# Shaping an antibody against a Clostridium DUF3298 protein

Our starting design is an antibody Fv, a paired heavy and light variable domain, seated on a mostly loop-built patch of a DUF3298 domain-containing protein from Clostridium. Every structure and binding outcome here comes from computation, not experiment.

The target: MRQPHFKILFYKGNLLVLDLIGYYSKLNEDSVFQVRKTLIINLITGKLHEIKDLFTDGSKWNVSINKIISQMIKEDPQYEFIFPHSFKGIDKNQDFYIDNKNLYIYYHPGEIAPKAAGFVAFTIPFKTIEKVMNKDGELYKLLNS

The starting design: VH: EVQLLESGGDLIQPGGSLRLSCAASGVILSRYAMSWVRQAPGKGLEWVSIIFAPGLIHYADSVKGRFTISRDNSKNTLYLQMHSLRAEDTAVYYCARVRMLKGMVVWGKGTTVTVSS VL: DIVMTQSPSFLSASVGDRVTITCRASQGIYSYLAWYQQKPGKAPKLLIQAASTLQSGVPSRFSGSGSGTEFTLTISSLQPEDFATYYCQQYVNHHLTFGQGTKVEIK

Predicted starting complex, target first:
């Protein structure tokens, strides 16, 4: 029997990145499906960070991220299982997490690919998006403290 | 240049099992989506199965539960394991490299499977 | 599964004729449609990708058009080597269904 639990994805100084893991099944099916919610936590204030907190206001950061992901889907054969035209861009509440090197954008089973593909994740090195990152922001300082 | 070469086609009795192979050269097979397609004598093309680079697999309903697509990355080879063979499985079997923005861009030469009592 | 229906199933034509083959999808497939040529005893060969883009090395007498549910393959001036069976195929999803084929025969 699977039980809800959590994993620490990244921990540095006062920054904690948690992966909350739950499970569900549909009626009349034996399949068990995993559900995730990631939390990016400032341990001093208790603030839960959103993806926008990485970026400078007005920087067109979502355009930059959407361009990178679209290019990955178009050119990297590892992503050919993604349904054509299924990626419509990231949204304001996009599921994501971070470590000291990368932004990870992820989708739940069935969102942009068949459920059997599981979670689909895109790894975006901070180096490739540093131009739009807010180096004066709280979250950036937490990553680099 | 990418080349695909199928083998393992044979004459087999109904209910039998057979494994087809598709050897690839000029490409790292595990980096791409690969598919099996069959063609019964005098009939059209019928898609059979696909495996994507990360390992996601789909089958046509007509073969689901009887056929298994797989690959051996060390041998750069795609397989189709067939069980519970039926007369309607008689066909030339092709392997193909798939590009999901383009179609089946490379085809093998085919291998013939005959299921007959 | 998305059903692909070709018309006609058979076509008799002379060298030099303009030939048009149609393919209808049972639901929208955008432009994720390929055309293949197959000669007797040979593997299929990709002619056209994305409904209208010719593969490298395919003669310019071949062209494709359409989107959504209706697609055409045209051979502007039929040559002796073009007598073959032609298949359309959708690849909008992971079940890569083919049309039933169109055999082009010499008249």
């Amino acid at each position: 029997m699977r039980q809800p639990h959590f994993k620490i994805l990244f921990y540095k100084g006062n920054l904690l990145v948690l992966d909350l893991i739950g499970y569900y099944s549909k009626l009349n099916e034996d399949s068990v499906f995993q559900v995730r919610k990631t939390l990016i936590i400032n341990l001093i204030t208790g603030k839960l960070h959103e993806i926008k907190d990485l970026f400078t206001d007005g920087s067109k950061w979502n355009v930059s991220i959407n361009k990178i992901i679209s290019q990955m889907i178009k050119e990297d054969p590892q992503y050919e299982f993604i349904f054509p035209h299924s990626f419509k861009g990231i949204d304001k509440n996009q599921d994501f997490y971070i470590d000291n090197k990368n932004l990870y954008i992820y989708y739940h089973p069935g969102e942009i690919a068949p459920k059997a593909a599981g979670f689909v994740a895109f790894t975006i090195p901070f180096k490739t998006i540093e131009k739009v990152m807010n180096k004066d922001g709280e979250l950036y300082k937490l990553l680099n403290s | 240049e990418v080349q695909l070469l199928e083998s393992g086609g044979d004459l087999i009795q109904p209910g039998g099992s057979l494994r087809l192979s598709c050897a690839a050269s000029g490409v790292i097979l595990s980096r791409y989506a690969m598919s099996w397609v069959r063609q019964a004598p005098g009939k059209g093309l019928e898609w059979v199965s696909i495996i994507f680079a990360p390992g996601l697999i789909h089958y046509a309903d007509s073969v689901k539960g009887r056929f298994t697509i797989s690959r051996d990355n060390s041998k750069n080879t795609l397989y189709l394991q067939m069980h519970s063979l039926r007369a309607e499985d008689t066909a030339v079997y092709y392997c193909a490299r798939v590009r999901m923005l383009k179609g089946m861009v490379v085809w093998g030469k085919g291998t013939t499977v005959t299921v007959s009592s | 599964d998305i059903v692909m229906t070709q018309s006609p199933s058979f076509l008799s034509a002379s060298v030099g004729d303009r030939v048009t083959i149609t393919c209808r999808a049972s639901q929208g497939i955008y432009s994720y449609l390929a055309w293949y040529q197959q000669k007797p005893g040979k593997a299929p060969k990709l002619l056209i990708q994305a409904a209208s883009t010719l593969q490298s090395g395919v003669p310019s007498r071949f062209s494709g058009s359409g989107s959504g549910t209706e697609f055409t393959l045209t051979i502007s001036s039929l040559q002796p080597e073009d007598f073959a069976t032609y298949y359309c195929q959708q690849y909008v999803n992971h079940h890569l269904t083919f049309g039933q084929g169109t055999k082009v025969e010499i008249k």

Numbering runs sequentially along each chain, not by an antibody scheme. The heavy chain's CDR-H2 loop covers target Phe81 and reaches Pro114, Ala116 and Ala117. In CDR-H3, heavy-chain Arg99 forms a salt bridge with target Glu80, while the light chain meets target Phe81, Phe83, Pro84, His85 and Pro114.

## Around target Glu80 and the neighbouring loop

In terms of predicted binding, heavy-chain p.Pro54Tyr + p.Arg99His is a large step backward from the starting design. No reliable pose emerges. Pro54 originally rests on target Phe81, and histidine, short and mostly neutral, is an unlikely substitute for Arg99 in the salt bridge. Either edit could be responsible.

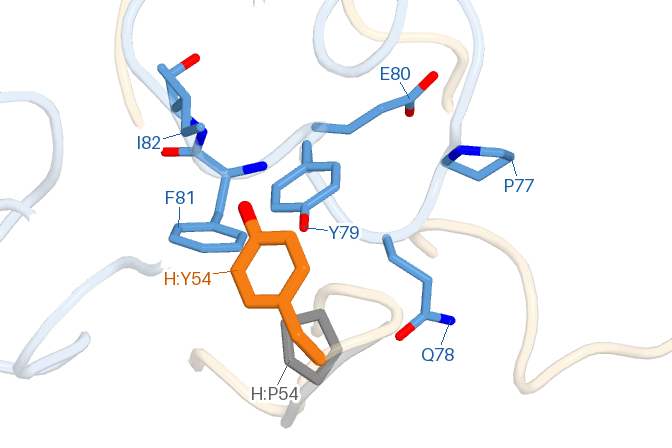
Heavy-chain p.Pro54Tyr, overlaid on the earlier pose near target Glu80 and Phe81, with the old side chain gray, the new one orange and the target blue. Dashes in these pictures mark polar contacts in a single prediction; the text goes by what most predictions agree on, which may be fewer bonds.

Next we change CDR-L3 with light-chain p.Tyr91His, and the computed outcome is an improvement. Both side chains only graze target Pro84, so the benefit may be indirect: heavy-chain Arg99 gains a hydrogen bond to the backbone of target Lys74, and heavy-chain Met100 settles against Pro84. This variant becomes the current lead.

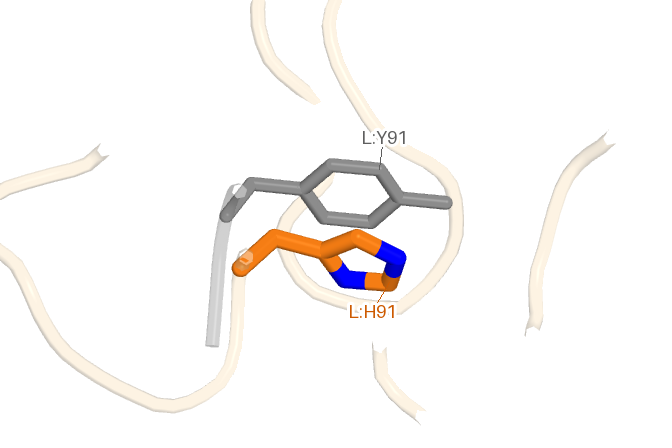
Light-chain p.Tyr91His, with no target residue near enough to draw.

With light-chain p.Tyr30Arg, predicted binding weakens sharply. The tyrosine lies against target His85, and with arginine the complex cannot be placed confidently. A flat ring may suit that histidine better than a flexible, charged chain. We keep the tyrosine.

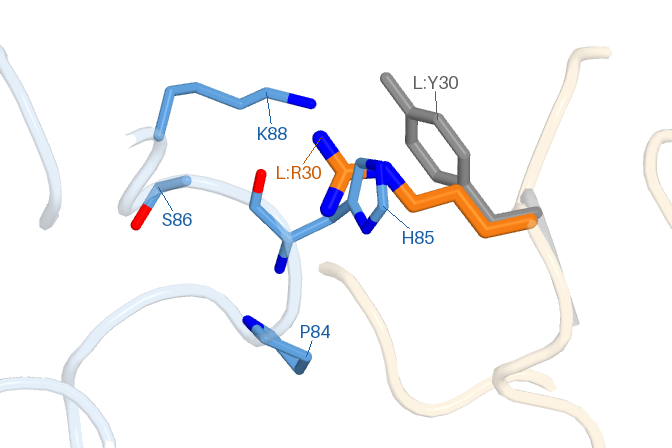
Light-chain p.Tyr30Arg, overlaid on the earlier pose near target Pro84, His85 and Lys88.

The outcome of heavy-chain p.Ile28Thr + p.Pro54Ile + p.Met100Arg, together with light-chain p.Val92Tyr, is a predicted gain in binding. Heavy-chain Arg100 keeps methionine's packing on target Glu80 and Pro84, and its side chain hydrogen-bonds to the Glu80 backbone. Light-chain Tyr92 lies on Pro84, which valine only brushed. Heavy-chain Ile54 maintains contact with target Phe81, and position 28 stays clear of the target.

Some contacts disappear, including the hydrogen bonds from heavy-chain Arg99 to target Lys74 and from light-chain Tyr32 to target His85. We cannot divide the credit, and all four edits enter the current lead.

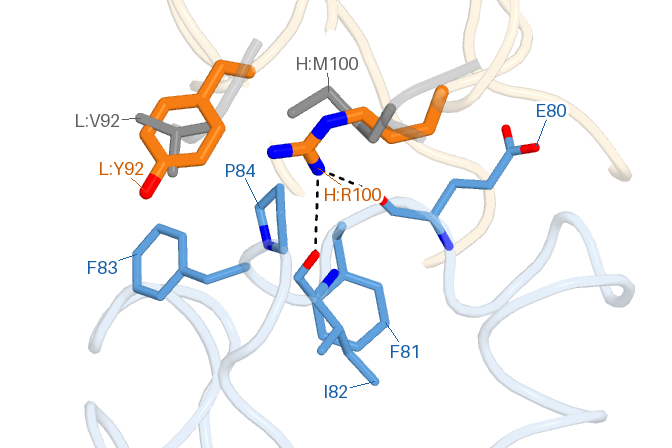
Heavy-chain p.Met100Arg and light-chain p.Val92Tyr beside target Glu80 through Pro84.

## Target Pro114, Pro84 and their surroundings

Carrying heavy-chain p.His58Phe + p.Leu101Met, the binder is predicted to improve on the current lead. Phe58 packs against target Pro114, which histidine now scarcely reaches, while Met101 has a looser hold on target Lys74 than leucine. Aromatic faces pair well with proline rings, making Phe58 the plausible contributor, though it is not tested alone. Both edits are carried forward.

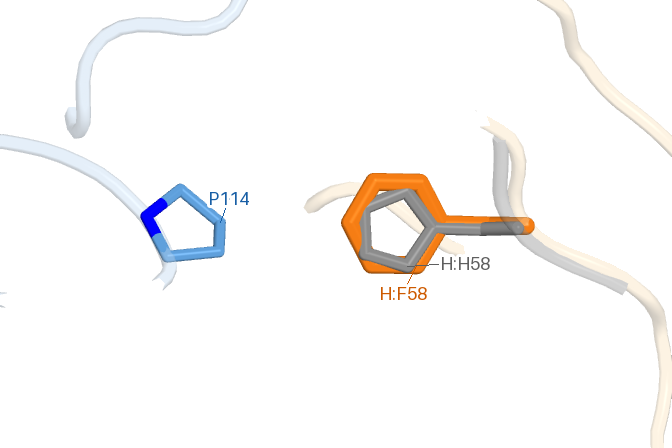
Heavy-chain p.His58Phe beside target Pro114.

In terms of modelled binding, light-chain p.Tyr32Ala is a step backward. Tyrosine covers target Pro84, and alanine is too short to reach. Heavy-chain Met101 picks up contact with that proline, apparently without compensating, while heavy-chain Leu56 slips off target Pro114 and Arg99 stops packing on target Glu80. Tyr32 stays.

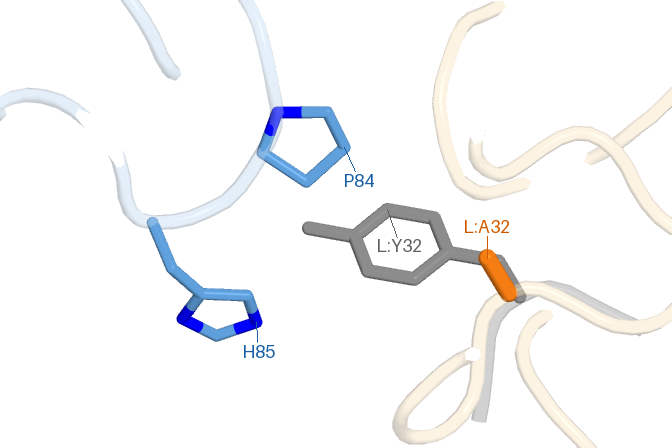
Light-chain p.Tyr32Ala near target Pro84 and His85.

Now we combine heavy-chain p.Ala53His + p.Val98His + p.Arg99His with light-chain p.Tyr32Leu. The predicted result is a steep decline. Heavy-chain His53 gains packing on target Gln78, His98 remains peripheral, and light-chain Leu32 still covers target Pro84. But heavy-chain His99 forfeits the salt bridge, and neighbouring Arg100 loses both its side-chain bond to the Glu80 backbone and its packing on Pro84. That disruption is a likely cause, and the variant is set aside.

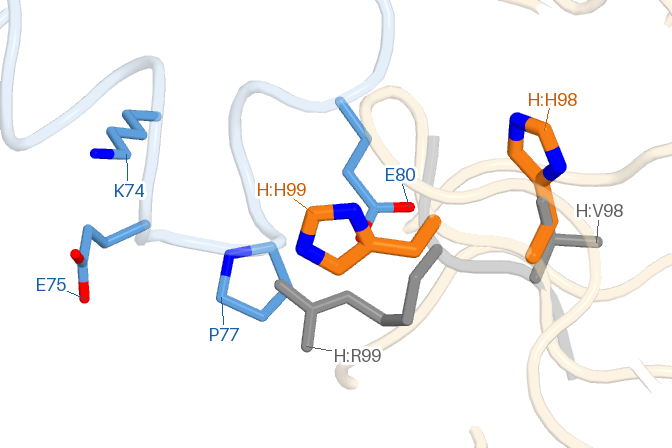
Heavy-chain p.Val98His + p.Arg99His near target Lys74, Glu75, Pro77 and Glu80.

With heavy-chain p.Leu56Tyr, computed binding falls far below that of the current lead. Leucine nestles among target Phe81, Pro114, Ala116 and Ala117, whereas tyrosine retains only Pro114 and Ala116. Heavy-chain Phe58 leaves Pro114, and Arg99 trades its packing on target Glu80 for a hydrogen bond to the Glu75 backbone. The ring seems too bulky for this nonpolar spot, so leucine remains.

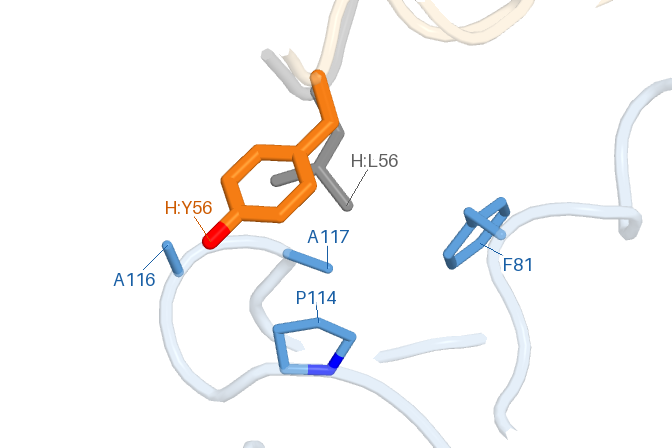
Heavy-chain p.Leu56Tyr among target Phe81, Pro114, Ala116 and Ala117.

The outcome of heavy-chain p.Arg31Asn with light-chain p.Tyr30Arg is a predicted loss of binding. Heavy-chain position 31 merely skims target Pro77 and Gln78 either way. This time light-chain Arg30 does pack on target His85, although heavy-chain Arg99 loses its packing on Glu80. Both Arg30 variants fare worse, which suggests that simply reaching His85 is not enough. Neither edit is kept.

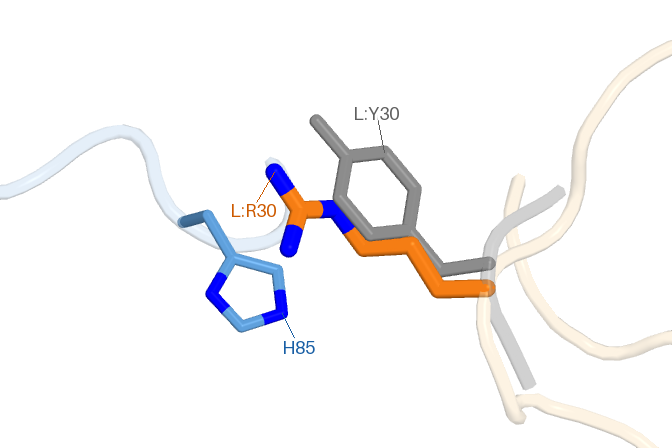
Light-chain p.Tyr30Arg beside target His85.

## The Phe81 patch and the adjoining loop

Carrying heavy-chain p.Ile54Thr, the binder is expected to bind less well than the current lead. Isoleucine spans target Phe81 and Ala117, but threonine touches only Phe81, and heavy-chain Leu56 loses target Pro114. Threonine shares isoleucine's branching near the backbone but is shorter and more polar, so it probably underfills the site. Isoleucine stays.

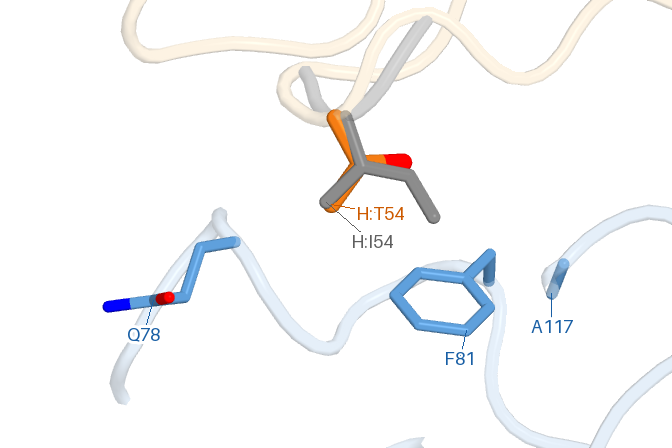
Heavy-chain p.Ile54Thr near target Gln78, Phe81 and Ala117.

In terms of predicted binding, heavy-chain p.Phe52Leu + p.Arg100Lys is a major setback. Leu52 keeps target Phe81 but gives up Glu80. Lys100 preserves the charge, the packing and the hydrogen bond from its own backbone, yet lacks arginine's side-chain bond to the Glu80 backbone. Heavy-chain Leu56 and Phe58 also lose contacts, as does light-chain His94, whose hydrogen bond to the Phe81 backbone breaks. These edits look conservative, but together they seem to loosen the whole site, and we drop them.

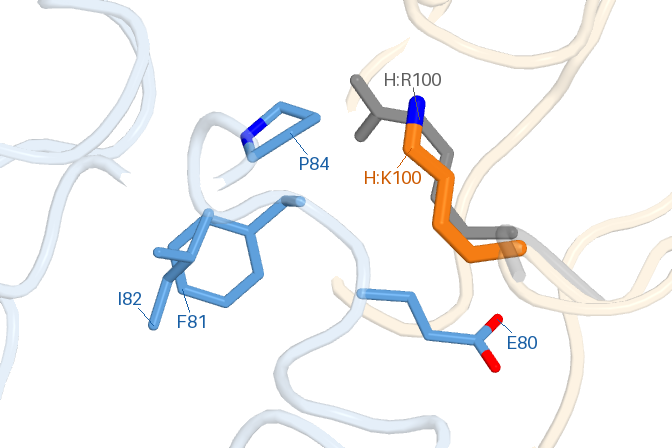
Heavy-chain p.Arg100Lys beside target Glu80, Phe81, Ile82 and Pro84.

We then make light-chain p.Tyr92Lys, and the modelled outcome is a decline. Tyrosine packs on target Pro84, while lysine, like the original valine, hardly meets it. A broad ring appears to suit this proline, so Tyr92 is retained.

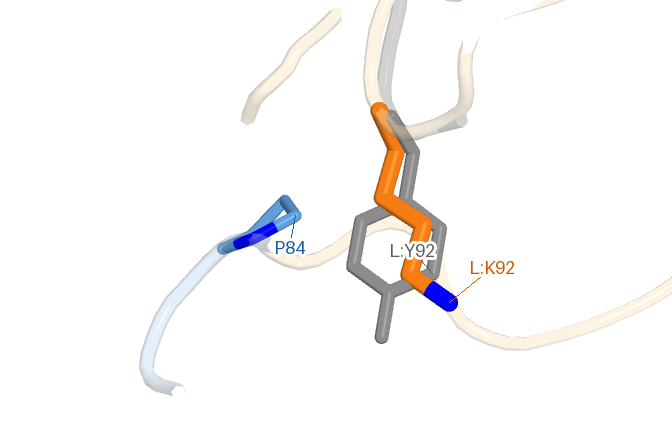
Light-chain p.Tyr92Lys beside target Pro84.

With heavy-chain p.Leu56Phe, predicted binding weakens greatly. Phenylalanine holds target Phe81, Ala116 and Ala117 but misses Pro114. As with tyrosine here, heavy-chain Phe58 comes off Pro114, and Arg99 swaps Glu80 packing for a bond to the target's Glu75 backbone. Since phenylalanine has no hydroxyl, the shared problem is probably the ring itself. Leu56 stays.

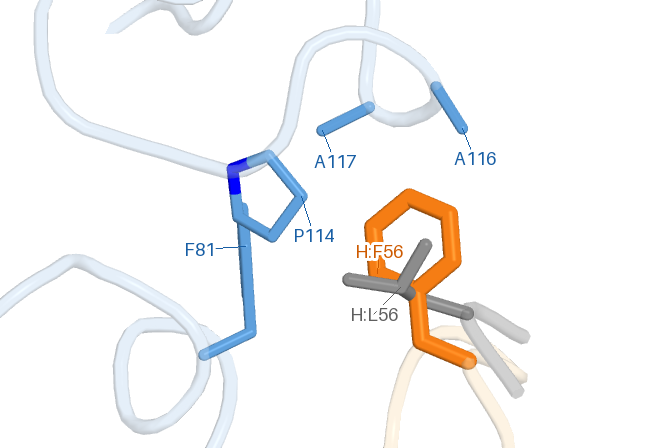
Heavy-chain p.Leu56Phe among target Phe81, Pro114, Ala116 and Ala117.

The outcome of heavy-chain p.Phe52Tyr + p.Leu56Ser + p.Phe58Ile + p.Arg100Gly is a large predicted loss, with no dependable pose. In the current lead, these positions cover target Glu80, Phe81, Pro84 and the Pro114 patch. Serine and glycine remove much of that covering surface, but we cannot single out a cause. The variant is discarded.

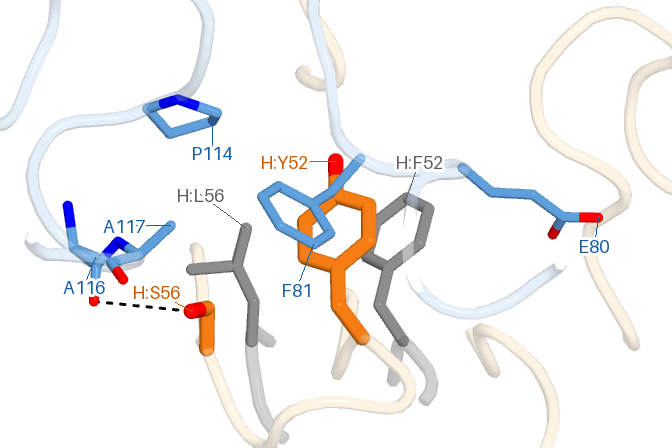
Heavy-chain p.Phe52Tyr + p.Leu56Ser near target Glu80, Phe81, Pro114, Ala116 and Ala117.

Carrying heavy-chain p.Arg31Lys + p.Arg99Trp + p.Arg100Pro and light-chain p.Tyr30Phe, the binder is severely impaired in computed binding. Again the pose is uncertain. Tryptophan cannot form the salt bridge to target Glu80, and proline lacks the backbone NH for donating a hydrogen bond. The milder edits, near target Pro77 and His85, cannot be judged separately, and none is adopted.

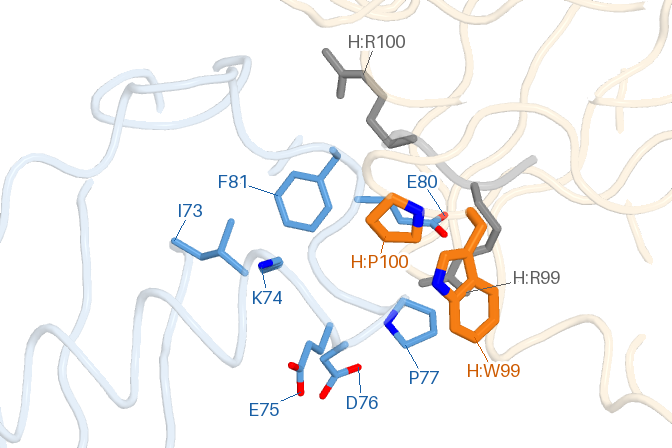
Heavy-chain p.Arg99Trp + p.Arg100Pro beside target Ile73 through Pro77, Glu80 and Phe81.

In terms of predicted binding, heavy-chain p.Ile54Leu is a long step back from the current lead. Leucine keeps target Phe81 but exchanges Ala117 for Gln78. Heavy-chain Ala53 also meets Gln78, and Arg99 loses its packing on target Glu80. These side chains are isomers, so shape seems to matter: like threonine, leucine misses Ala117. Ile54 stays.

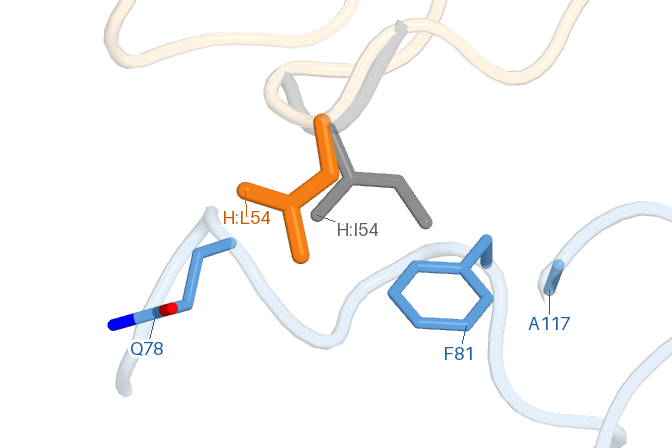
Heavy-chain p.Ile54Leu near target Gln78, Phe81 and Ala117.

## The whole interface

The best design overall carries heavy-chain p.Ile28Thr + p.Pro54Ile + p.His58Phe + p.Met100Arg + p.Leu101Met and light-chain p.Tyr91His + p.Val92Tyr. It is predicted to bind far better than the starting design, with a confidently modelled interface.

Its sequence: VH: EVQLLESGGDLIQPGGSLRLSCAASGVTLSRYAMSWVRQAPGKGLEWVSIIFAIGLIFYADSVKGRFTISRDNSKNTLYLQMHSLRAEDTAVYYCARVRRMKGMVVWGKGTTVTVSS VL: DIVMTQSPSFLSASVGDRVTITCRASQGIYSYLAWYQQKPGKAPKLLIQAASTLQSGVPSRFSGSGSGTEFTLTISSLQPEDFATYYCQQHYNHHLTFGQGTKVEIK

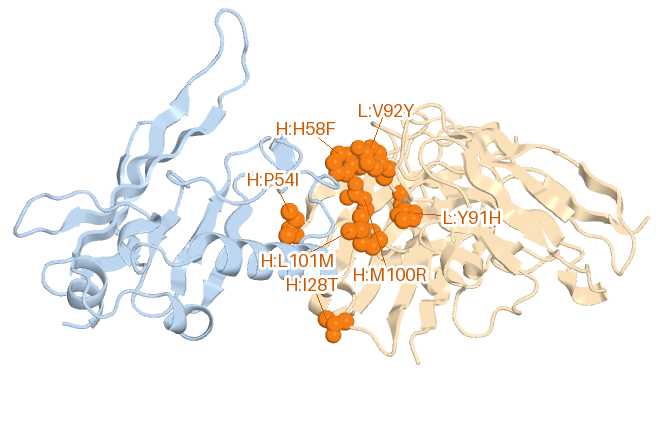
The final complex, with the target pale blue, the binder pale orange and side chains that differ from the start as orange spheres.

So what does this target want? At its Glu80, the predictions favor heavy-chain Arg99 for the salt bridge and Arg100 for backbone hydrogen bonds, although both are only ever changed alongside other edits. Over its Phe81, Pro114, Ala116 and Ala117, they favor closely fitted nonpolar side chains: heavy-chain Phe52, Ile54, Leu56 and Phe58.

On the light chain, they favor tyrosines at 32 and 92 against target Pro84, Tyr30 against His85, and histidine at 91. Light-chain His94, never varied, holds the target's Phe81 backbone.

The predictions argue against aromatic rings at heavy-chain 56, threonine or leucine at heavy-chain 54, and trading the light-chain tyrosines for tiny or positively charged side chains.